The binder covers a largely helical surface of its target, a ribosomal protein eL8/eL30/eS12/Gadd45 domain-containing protein from Lactobacillaceae. The surface spans a polar helix, the C-terminal helix and a loop between them. The binder is an antibody Fv.

Target sequence: MTPIQQAEQLLGLARRAGKLTTGEGFVLTAIRDGSAKLVMLASDTAKNTTKTISDKSSFYEVPLSTALTRDQLSNAIGALRSVVAVTDSGFAKKLIKLLT

Starting binder: VH: EVQLEESGPELVRPGTSVKISCKASGYTFTKSSIGWVKQRPGHGFEWIGDINLFLGTVTNNEKFRGKAILTADTSSSTAYMQLSSLTSEDSAVYFCARGGILRPQLEYWGQGTSVTVSS VL: DIVLTQAAFSNPVTLGASASISCRSSKSLLVNGGNQYFYWYLQKPGQSPQLLIYQVSLLASGAPDRFSGSGSGTDFTLRISRVEAEDVGVYYCAQYSDKTYTFGGGTKLEIK

In silico complex, binder last:
């Protein structure tokens, strides 16, 4: 499996373990309160949302990945989503290693 | 509020080494990377490499492998670049810049360190 | 290696007019999902570079909103509406691919 395919499987596991937060508003809250350990933003997300998430992630020092398209991210977690936050540091660290 | 302060100008002789420092403040040093960029008149900017402080990994431009060694001291929030076997081609301004650990971006830059190699 | 090509000088512009600066990549910068790690920097005289635009078209924090970026693949443009005296300097395009940054040669903005 490629690193991207491994990351997709790991996101599915994180979802099943209850370690993902989805929805732009909930993700922004998780960024601000420190519960977001990694943000996954779809690479084909609209310009305004991309800037908002990117600026907030940078300000609050939360790692941000744009390695997956919306289709890839949605298939990995089994729901139509453009942005998710990984709230578990263990899953986040493994994902960061795979996505660099 | 993010600041990168580089060490002062260096006048050095060929064949010697120099170590440039880049002290970071206003953010969490270990949640970022530090990249290094060379600027010479007529040659523009050349990326030297970066050090990812979250993962502890170094990525070098192949052109600078063996020339530049990138290190960091997390207790002092300081990144270092050592240039070895100096020649006149190493005379330049060297910038450090803060980047992310996943997104490739050089967003905040130091003031630059002038290195002059003269016989 | 990817080469970014810029003209050394822009056409001189009058204060308050708009200006455009072009950058051409030797290879397409499109990757899966349409991501393009492409940047514009301004280096004012005697200063370090300032990031203006990231991801082709996103305005960097602290950059004036009269700067805009566009393009895709191999052709990229920085546009400056209502040029001000403080915009004088050298504009560099840059890209990231294959774990490597490369920079264009820079375009000097001239005001007539």
């Amino acid at each position: 499996m490629t690193p991207i395919q491994q990351a997709e499987q790991l996101l599915g596991l994180a979802r099943r373990a209850g370690k993902l937060t989805t929805g732009e508003g909930f993700v922004l809250t998780a960024i601000r309160d420190g519960s977001a350990k990694l943000v996954m933003l779809a690479s084909d997300t609209a310009k305004n949302t991309t800037k908002t998430i990117s600026d907030k992630s940078s300000f609050y020092e939360v790692p941000l990945s744009t390695a997956l398209t919306r289709d890839q991210l949605s298939n990995a977690i089994g729901a139509l989503r453009s942005v998710v936050a990984v709230t578990d540091s263990g899953f986040a660290k493994k994902l960061i290693k795979l996505l660099t | 509020e993010v600041q990168l302060e580089e060490s002062g100008p260096e006048l050095v002789r060929p064949g010697t080494s120099v170590k440039i420092s880049c002290k970071a403040s206003g953010y969490t040093f270990t949640k970022s990377s530090i990249g290094w960029v060379k600027q010479r008149p007529g040659h523009g900017f050349e990326w030297i490499g970066d050090i990812n402080l979250f993962l502890g990994t170094v990525t070098n431009n192949e052109k600078f492998r063996g020339k530049a060694i990138l290190t960091a001291d997390t207790s002092s929030s300081t990144a270092y670049m050592q240039l070895s076997s100096l020649t006149s081609e190493d005379s330049a301004v060297y910038f450090c810049a803060r980047g992310g650990i996943l997104r490739p971006q050089l967003e905040y830059w130091g003031q630059g360190t002038s290195v002059t190699v003269s016989s | 290696d990817i080469v970014l090509t810029q003209a050394a000088f822009s056409n001189p512009v009058t204060l308050g007019a708009s200006a455009s600066i072009s950058c051409r990549s030797s290879k397409s910068l499109l990757v899966n999902g349409g991501n393009q790690y492409f940047y514009w920097y301004l280096q004012k005289p005697g200063q370090s570079p300032q990031l203006l635009i990231y991801q082709v078209s996103l305005l960097a924090s602290g950059a004036p909103d009269r700067f805009s970026g566009s393009g895709s693949g191999t052709d990229f443009t920085l546009r400056i509406s209502r040029v001000e005296a403080e915009d004088v300097g050298v504009y560099y395009c840059a890209q990231y691919s294959d774990k490597t940054y490369t920079f264009g040669g820079g375009t000097k903005l001239e005001i007539k």

All structures, and all gains, losses and neutral effects, are computed estimates rather than measurements. Numbering is sequential along each chain. Binder residues are labelled heavy or light, and unlabelled residues belong to the target. Each mutant is compared with the parent, the best design up to that point.

## Mutant 1

Lysine stands in place of heavy Tyr27, leucine of heavy Thr28, histidine of light Asn35 and tryptophan of light Leu58. Originally the tyrosine grazes Glu61, the threonine hydrogen-bonds to it, the asparagine meets Ser43, and the leucine lies against Lys47 and Thr50. In this variant, the binder's predicted hold is far weaker, and the parent stays.

The histidine bonds to the Ser43 backbone and heavy Arg98 forms a salt bridge with Glu61. However, heavy Leu28 keeps only a backbone bond to Glu61, and light Leu59 loses its bond to Lys51. These losses may outweigh the gains.

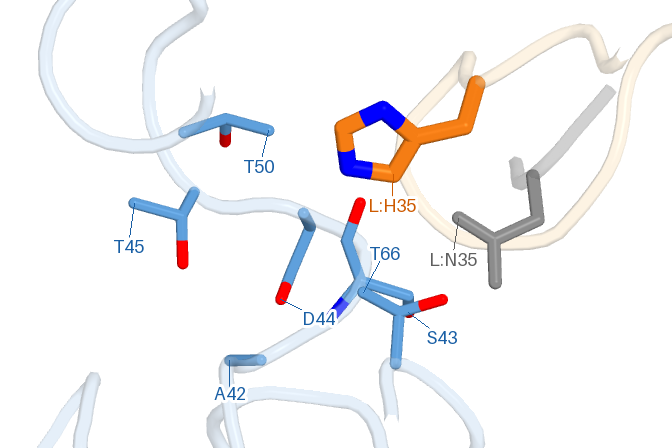
Histidine in place of light Asn35 near Ser43 and Thr50, with the old side chain gray, the new one orange and target residues blue. The close-ups each come from a single predicted structure, whose polar contacts are dashed; the text counts only contacts that most of the models share.

## Mutant 2

Serine stands in place of heavy Arg103, which rests against Leu64. The model says this leaves the interface about as strong, and the parent is retained. Serine makes no lasting contact, suggesting that the arginine contributes little on balance.

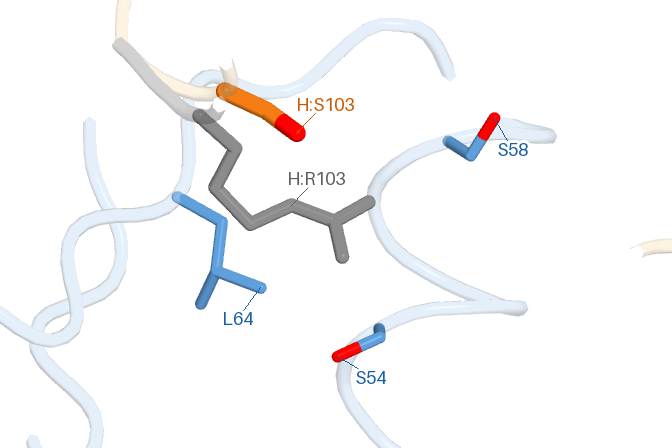
Serine in place of heavy Arg103, with Ser54, Ser58 and Leu64.

## Mutant 3

The light chain takes histidines in place of Asn35 and Tyr37, proline in place of Tyr54 and lysine in place of Ser57. The originals contact, respectively, target Ser43, Thr66, the Ser54–Asp55 pair and Lys47. Carrying these mutations, the binder forms a weaker predicted interaction than the parent, which is kept.

Light His35 bonds to Thr66, but the other three positions lose their hydrogen bonds, a plausible cause of the decline.

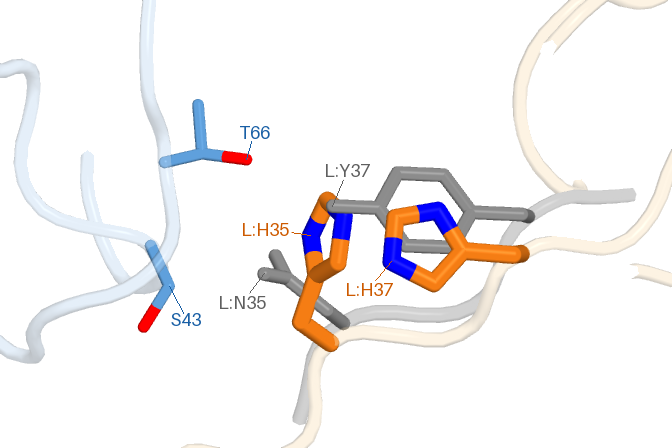
Histidines in place of light Asn35 and Tyr37, near target Ser43 and Thr66.

## Mutant 4

Valine stands in place of heavy Leu102, which nestles among Leu64, Ser65, Ile96, Leu99 and Thr100. In the valine variant, the computed hold is essentially unchanged, and the parent stays. Valine reaches all but Leu99, while light Tyr54 loses its bond to Asp55. A smaller aliphatic side chain apparently suffices in this largely nonpolar patch.

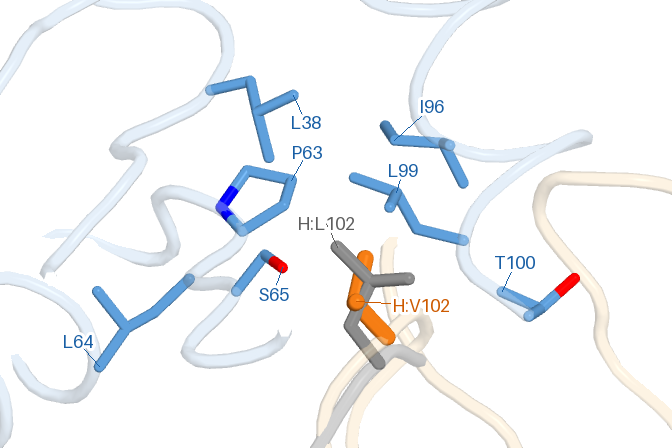
Valine in place of heavy Leu102, among Leu64, Ile96 and Leu99.

## Mutant 5

This mutant has methionine in place of heavy Tyr27, glycine of heavy Leu55, tryptophan of light Tyr54 and methionine of light Leu58. The first grazes Glu61, the second meets Thr100, and the light pair contacts the polar helix. The model says the interface is about as strong, so the parent remains.

Tryptophan adds contact with Thr50, and light Met58 with Lys51. This broader packing may offset the lost Thr100 contact and lost hydrogen bonds to Asp55 and Thr66.

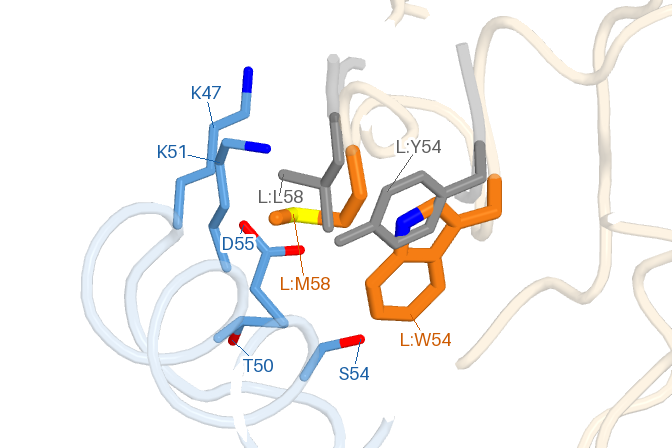
Methionine in place of light Leu58 and tryptophan in place of light Tyr54, beside Thr50, Lys51 and Ser54.

## Mutant 6

Leucine stands in place of light Gly33, which only brushes Ser43, Asp44 and Thr69. Carrying it, the binder forms an interaction predicted to match the parent's, and the mutation is dropped. Leucine settles against Thr69, probably too peripheral a contact to matter.

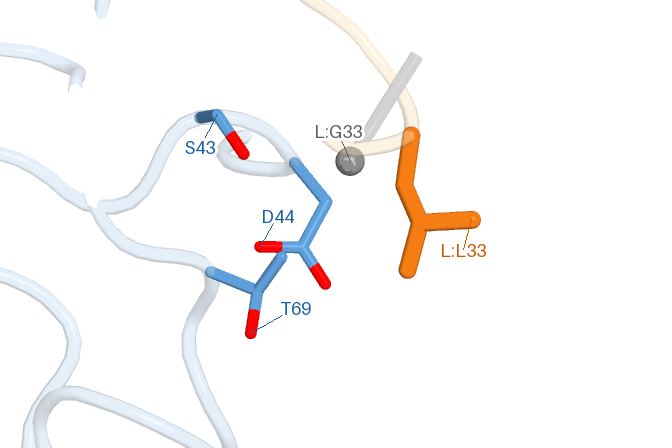
Leucine in place of light Gly33, with Ser43, Asp44 and Thr69.

## Mutant 7

Tyrosine stands in place of heavy Leu102, in the nonpolar patch. The light chain takes serine in place of Asn32 and tyrosine in place of Asn35, both near target Ser43, and tryptophan in place of Ser57, whose backbone bonds to target Lys47. In this variant, the expected hold is far weaker, and the parent stays.

Heavy Tyr102 meets Pro63, Ile96 and Thr100 but loses Leu64, Ser65 and Leu99. Its ring may fit poorly, although the light mutations, with the loss of the Lys47 bond, could share responsibility.

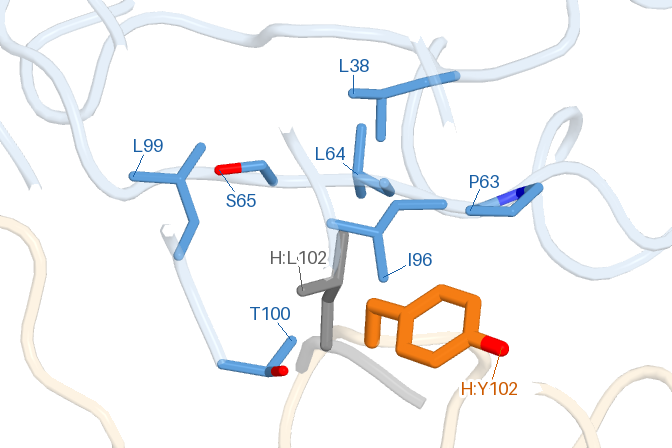
Tyrosine in place of heavy Leu102, with Pro63, Leu64 and Ile96.

## Mutant 8

Glutamine stands in place of heavy Arg103, the residue resting on Leu64. The model says this strengthens the interface, and the mutant becomes the parent.

Glutamine keeps that packing and adds a hydrogen bond to the Leu64 backbone, although heavy Ile101 leaves Pro63. Its amide seems well placed for a main-chain bond that neither the longer arginine nor the shorter serine makes.

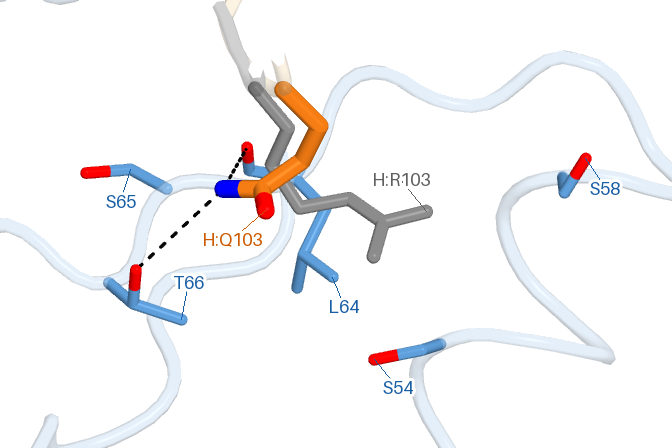
Glutamine in place of heavy Arg103, beside Leu64, Ser65 and Thr66.

## Mutant 9

Glutamine stands in place of heavy Leu102, between Leu64 and the C-terminal helix. Carrying it, the binder forms a far weaker modelled interaction than the parent, which is kept.

The new residue retains most of the packing and bonds to Thr100 and the Ile96 backbone, but heavy Gln103 loses its bond to Leu64. Stripping water from an amide among nonpolar neighbours probably costs more than the new bonds repay.

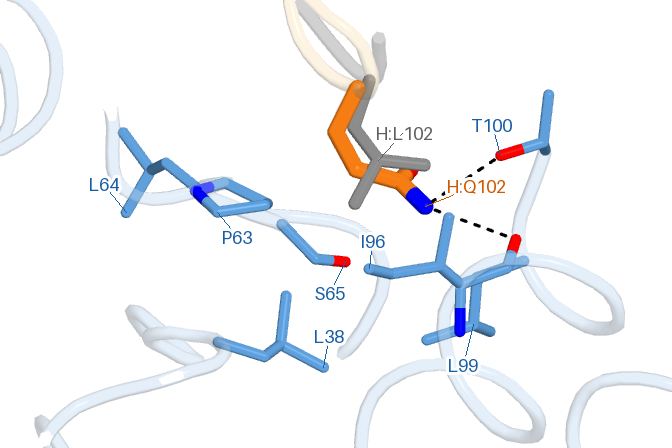
Glutamine in place of heavy Leu102, with Leu64, Ile96 and Thr100.

## Mutant 10

Arginine stands in place of heavy Asn52, glutamate of heavy Leu55, lysine of light Ser57 and leucine of light Lys99. In the parent, heavy Leu55 covers Ile96, Lys97 and Thr100, the serine meets Lys47, and the other two graze Thr100. In this variant, the predicted hold is far weaker, and the parent stays.

Arginine reaches Thr100, but glutamate gives up the helix packing, and light-chain bonds to Asp55 and Thr66 vanish. Mutant 5 tolerates similar losses, so contacts alone do not explain the drop.

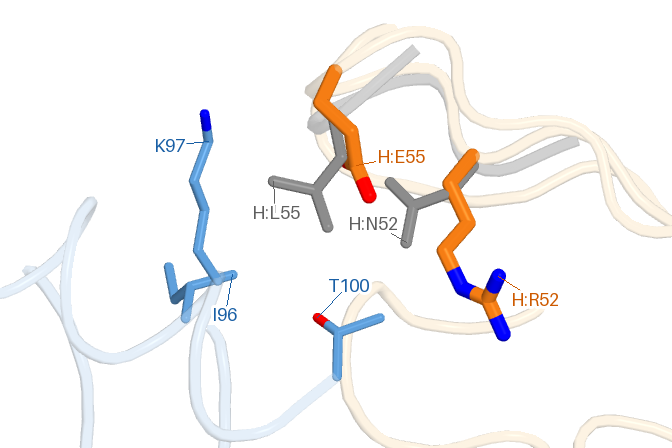
Glutamate in place of heavy Leu55 and arginine in place of heavy Asn52, near Ile96, Lys97 and Thr100.

## Mutant 11

Serine stands in place of light Gly34, which has no stable target contact. The model says interface strength is preserved, and the parent remains. Serine bonds to Ser43 and touches Asp44, while light Asn32 loses its own bond to Ser43, apparently an even exchange.

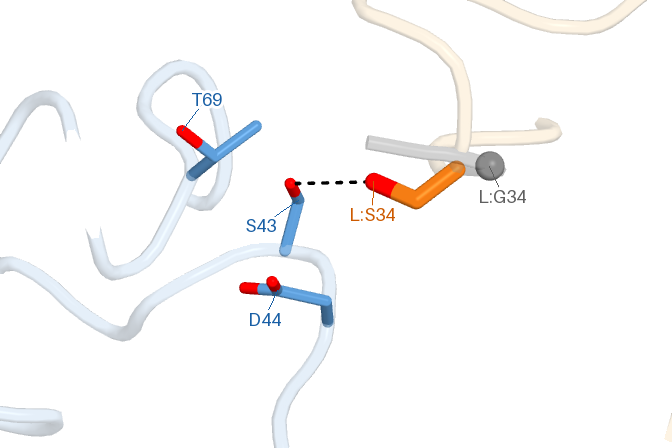
Serine in place of light Gly34, beside Ser43 and Asp44.

## Mutant 12

Serine stands in place of heavy Lys31, which skims Glu61. Carrying it, the binder forms a computed interaction comparable to that of the parent, which is retained. Serine hydrogen-bonds to Glu61, perhaps gaining little over the water it displaces.

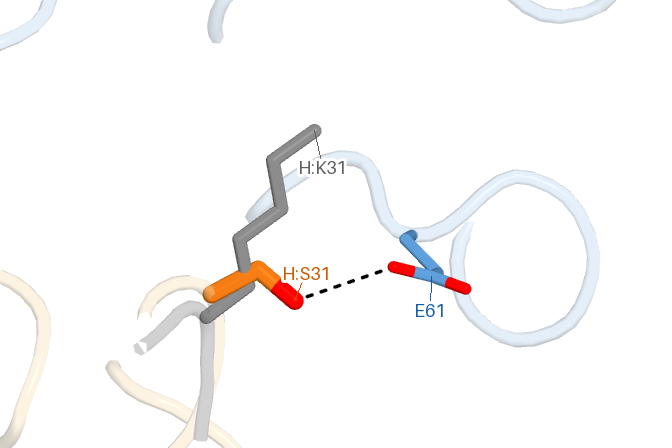
Serine in place of heavy Lys31, next to Glu61.

## Mutant 13

Leucine stands in place of heavy Phe54, which lies on Lys93 and Ile96, and glutamine in place of heavy Gly100, which has no steady partner. In this variant, the predicted hold is about the same, and the parent stays. Leucine keeps only Ile96, while glutamine bonds to Ser58, so the effects may cancel.

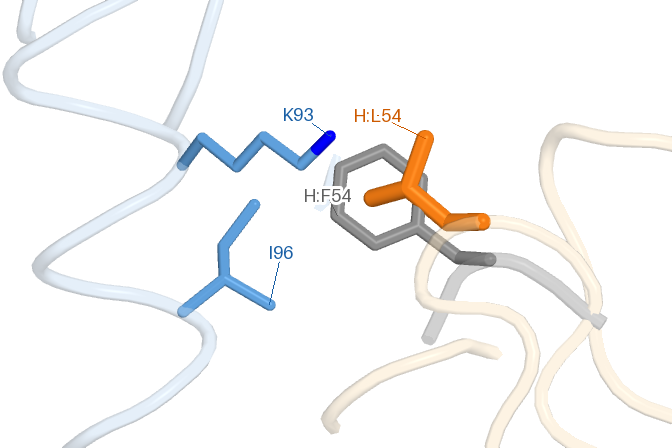
Leucine in place of heavy Phe54, with Lys93 and Ile96.

## Mutant 14

This mutant has arginine in place of heavy Tyr27, lysine of heavy Thr28, phenylalanine of light Tyr37 and arginine of light Leu59. The first grazes Glu61, and the others bond to Glu61, Thr66 and Lys51, respectively. The model says these mutations weaken the interface, and they are discarded.

Backbone bonds survive, heavy Arg27 bonds to the Ser58 backbone, and heavy Arg98 pairs with Glu61. Removing the hydroxyls that bond to Glu61 and Thr66 may cost more than these additions return.

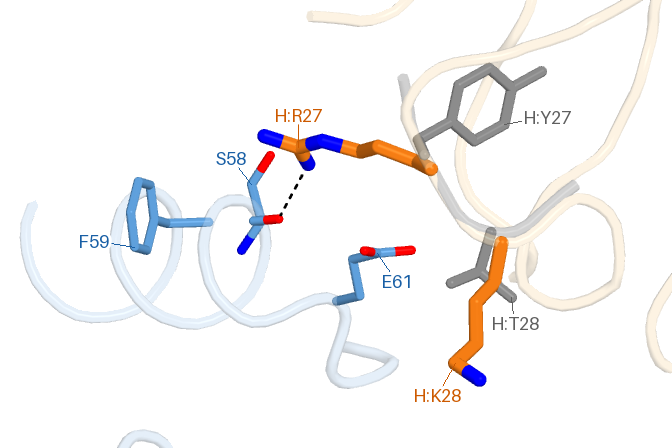
Arginine in place of heavy Tyr27 and lysine in place of heavy Thr28, near Ser58, Phe59 and Glu61.

## Mutant 15

Lysine stands in place of heavy Tyr27, tyrosine of heavy Thr28, valine of heavy Phe54 and tyrosine of light Gln55. The first two originally face Glu61, the phenylalanine covers Lys93 and Ile96, and the glutamine brushes Thr50 and Thr66. Carrying these mutations, the binder forms a far weaker predicted interaction than the parent, which is kept.

Light Tyr55 meets Thr50 and heavy Arg98 again pairs with Glu61, but heavy Tyr28 makes no hydrogen bond there. Contacts with Lys93, Ser43 and Thr66 also lapse, suggesting cumulative damage.

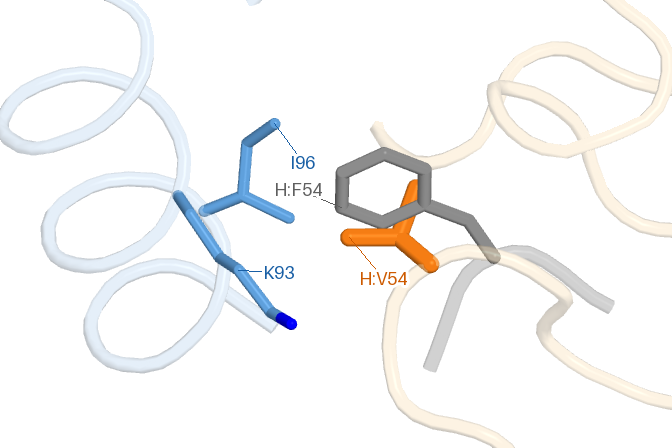
Valine in place of heavy Phe54, with Lys93 and Ile96.

## Mutant 16

Arginine stands in place of heavy Gly99, glutamine of heavy Gly100, serine of light Gly34 and isoleucine of light Val56. None of the originals touches the target consistently. In this variant, the modelled hold is stronger, and it becomes the parent.

Glutamine lies against Ser58, heavy Ile101 gains Pro63 and Ile96, and light Gln36 bonds to the Thr66 backbone, while Ser43 contacts fade. Replacing two flexible glycines may steady the third heavy-chain loop, but no single mutation can be credited.

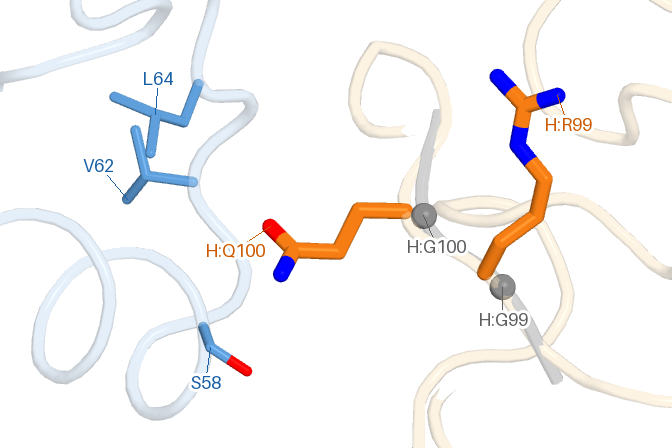
Glutamine in place of heavy Gly100 and arginine in place of heavy Gly99, with Ser58, Val62 and Leu64.

## Mutant 17

Glutamate stands in place of light Asn32, which now only brushes Thr69 and Gln72. The model says the interface is about as strong, and the parent remains. Glutamate finds no partner, so this position probably contributes little.

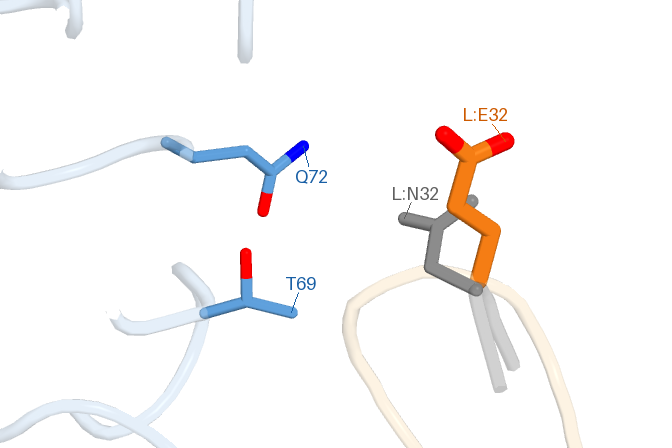
Glutamate in place of light Asn32, with Thr69 and Gln72.

## Mutant 18

Leucines stand in place of heavy Phe54, on Lys93 and Ile96, and light Tyr101, which has no lasting target contact. Carrying both, the binder forms a stronger predicted interaction than the parent, and both are adopted.

Heavy Leu54 keeps only Lys93, and light Leu101 also lacks a target partner. Heavy Leu55 trades Thr100 for Lys93, heavy Lys31 meets Glu61, and heavy Gln100 bonds to Ser57. The benefit seems indirect and, since heavy Leu54 also appears in the neutral mutant 13, may depend on the accompanying mutations.

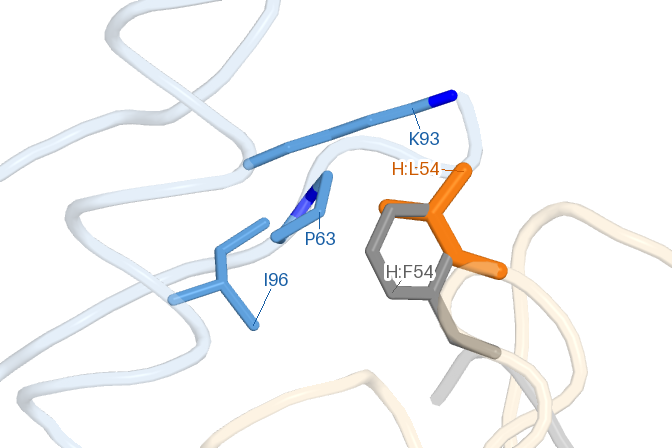
Leucine in place of heavy Phe54, with Pro63, Lys93 and Ile96.

## What the predictions favor

Mutant 18 is the best design overall, with a predicted interaction far stronger than the starting binder's. It carries heavy Leu54, Arg99, Gln100 and Gln103, and light Ser34, Ile56 and Leu101.

Final binder: VH: EVQLEESGPELVRPGTSVKISCKASGYTFTKSSIGWVKQRPGHGFEWIGDINLLLGTVTNNEKFRGKAILTADTSSSTAYMQLSSLTSEDSAVYFCARRQILQPQLEYWGQGTSVTVSS VL: DIVLTQAAFSNPVTLGASASISCRSSKSLLVNGSNQYFYWYLQKPGQSPQLLIYQISLLASGAPDRFSGSGSGTDFTLRISRVEAEDVGVYYCAQYSDKTLTFGGGTKLEIK

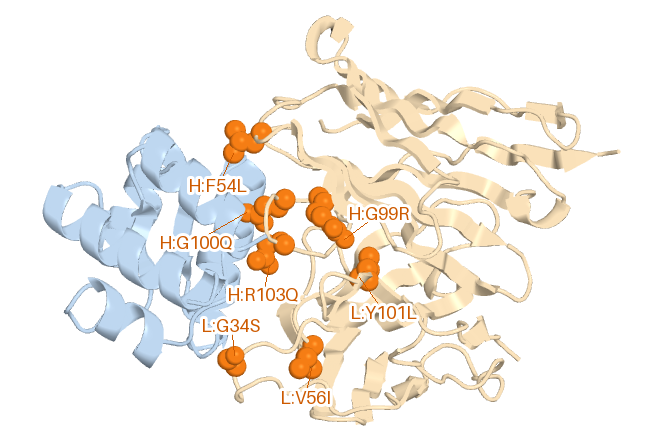
The final complex, with the target pale blue, the binder pale orange and side chains that differ from the start as orange spheres.

The predictions favor an interface centred on the third heavy-chain loop. Heavy position 102 calls for leucine or valine against Leu64 and Ile96, with heavy Ile101 packing alongside. Glutamines at heavy positions 100 and 103 bond to the target backbone at Val62 and Leu64, though only the latter's benefit is isolated.

Around this core, the favored design keeps heavy Thr28 bonded to Glu61, nonpolar heavy residues 54 and 55 on the C-terminal helix, and light Leu58 on the polar helix. Light Tyr37 and light Tyr54 offer hydroxyls to Thr66 and Asp55, although packing may compensate for their loss.

The predictions disfavor polar glutamine at heavy position 102. Less certainly, because these mutations come in groups, they also disfavor tyrosine there, replacement of heavy Thr28 alongside a basic residue at heavy position 27, and large residues at light position 57. Extra contacts at the rim bring little predicted benefit by themselves.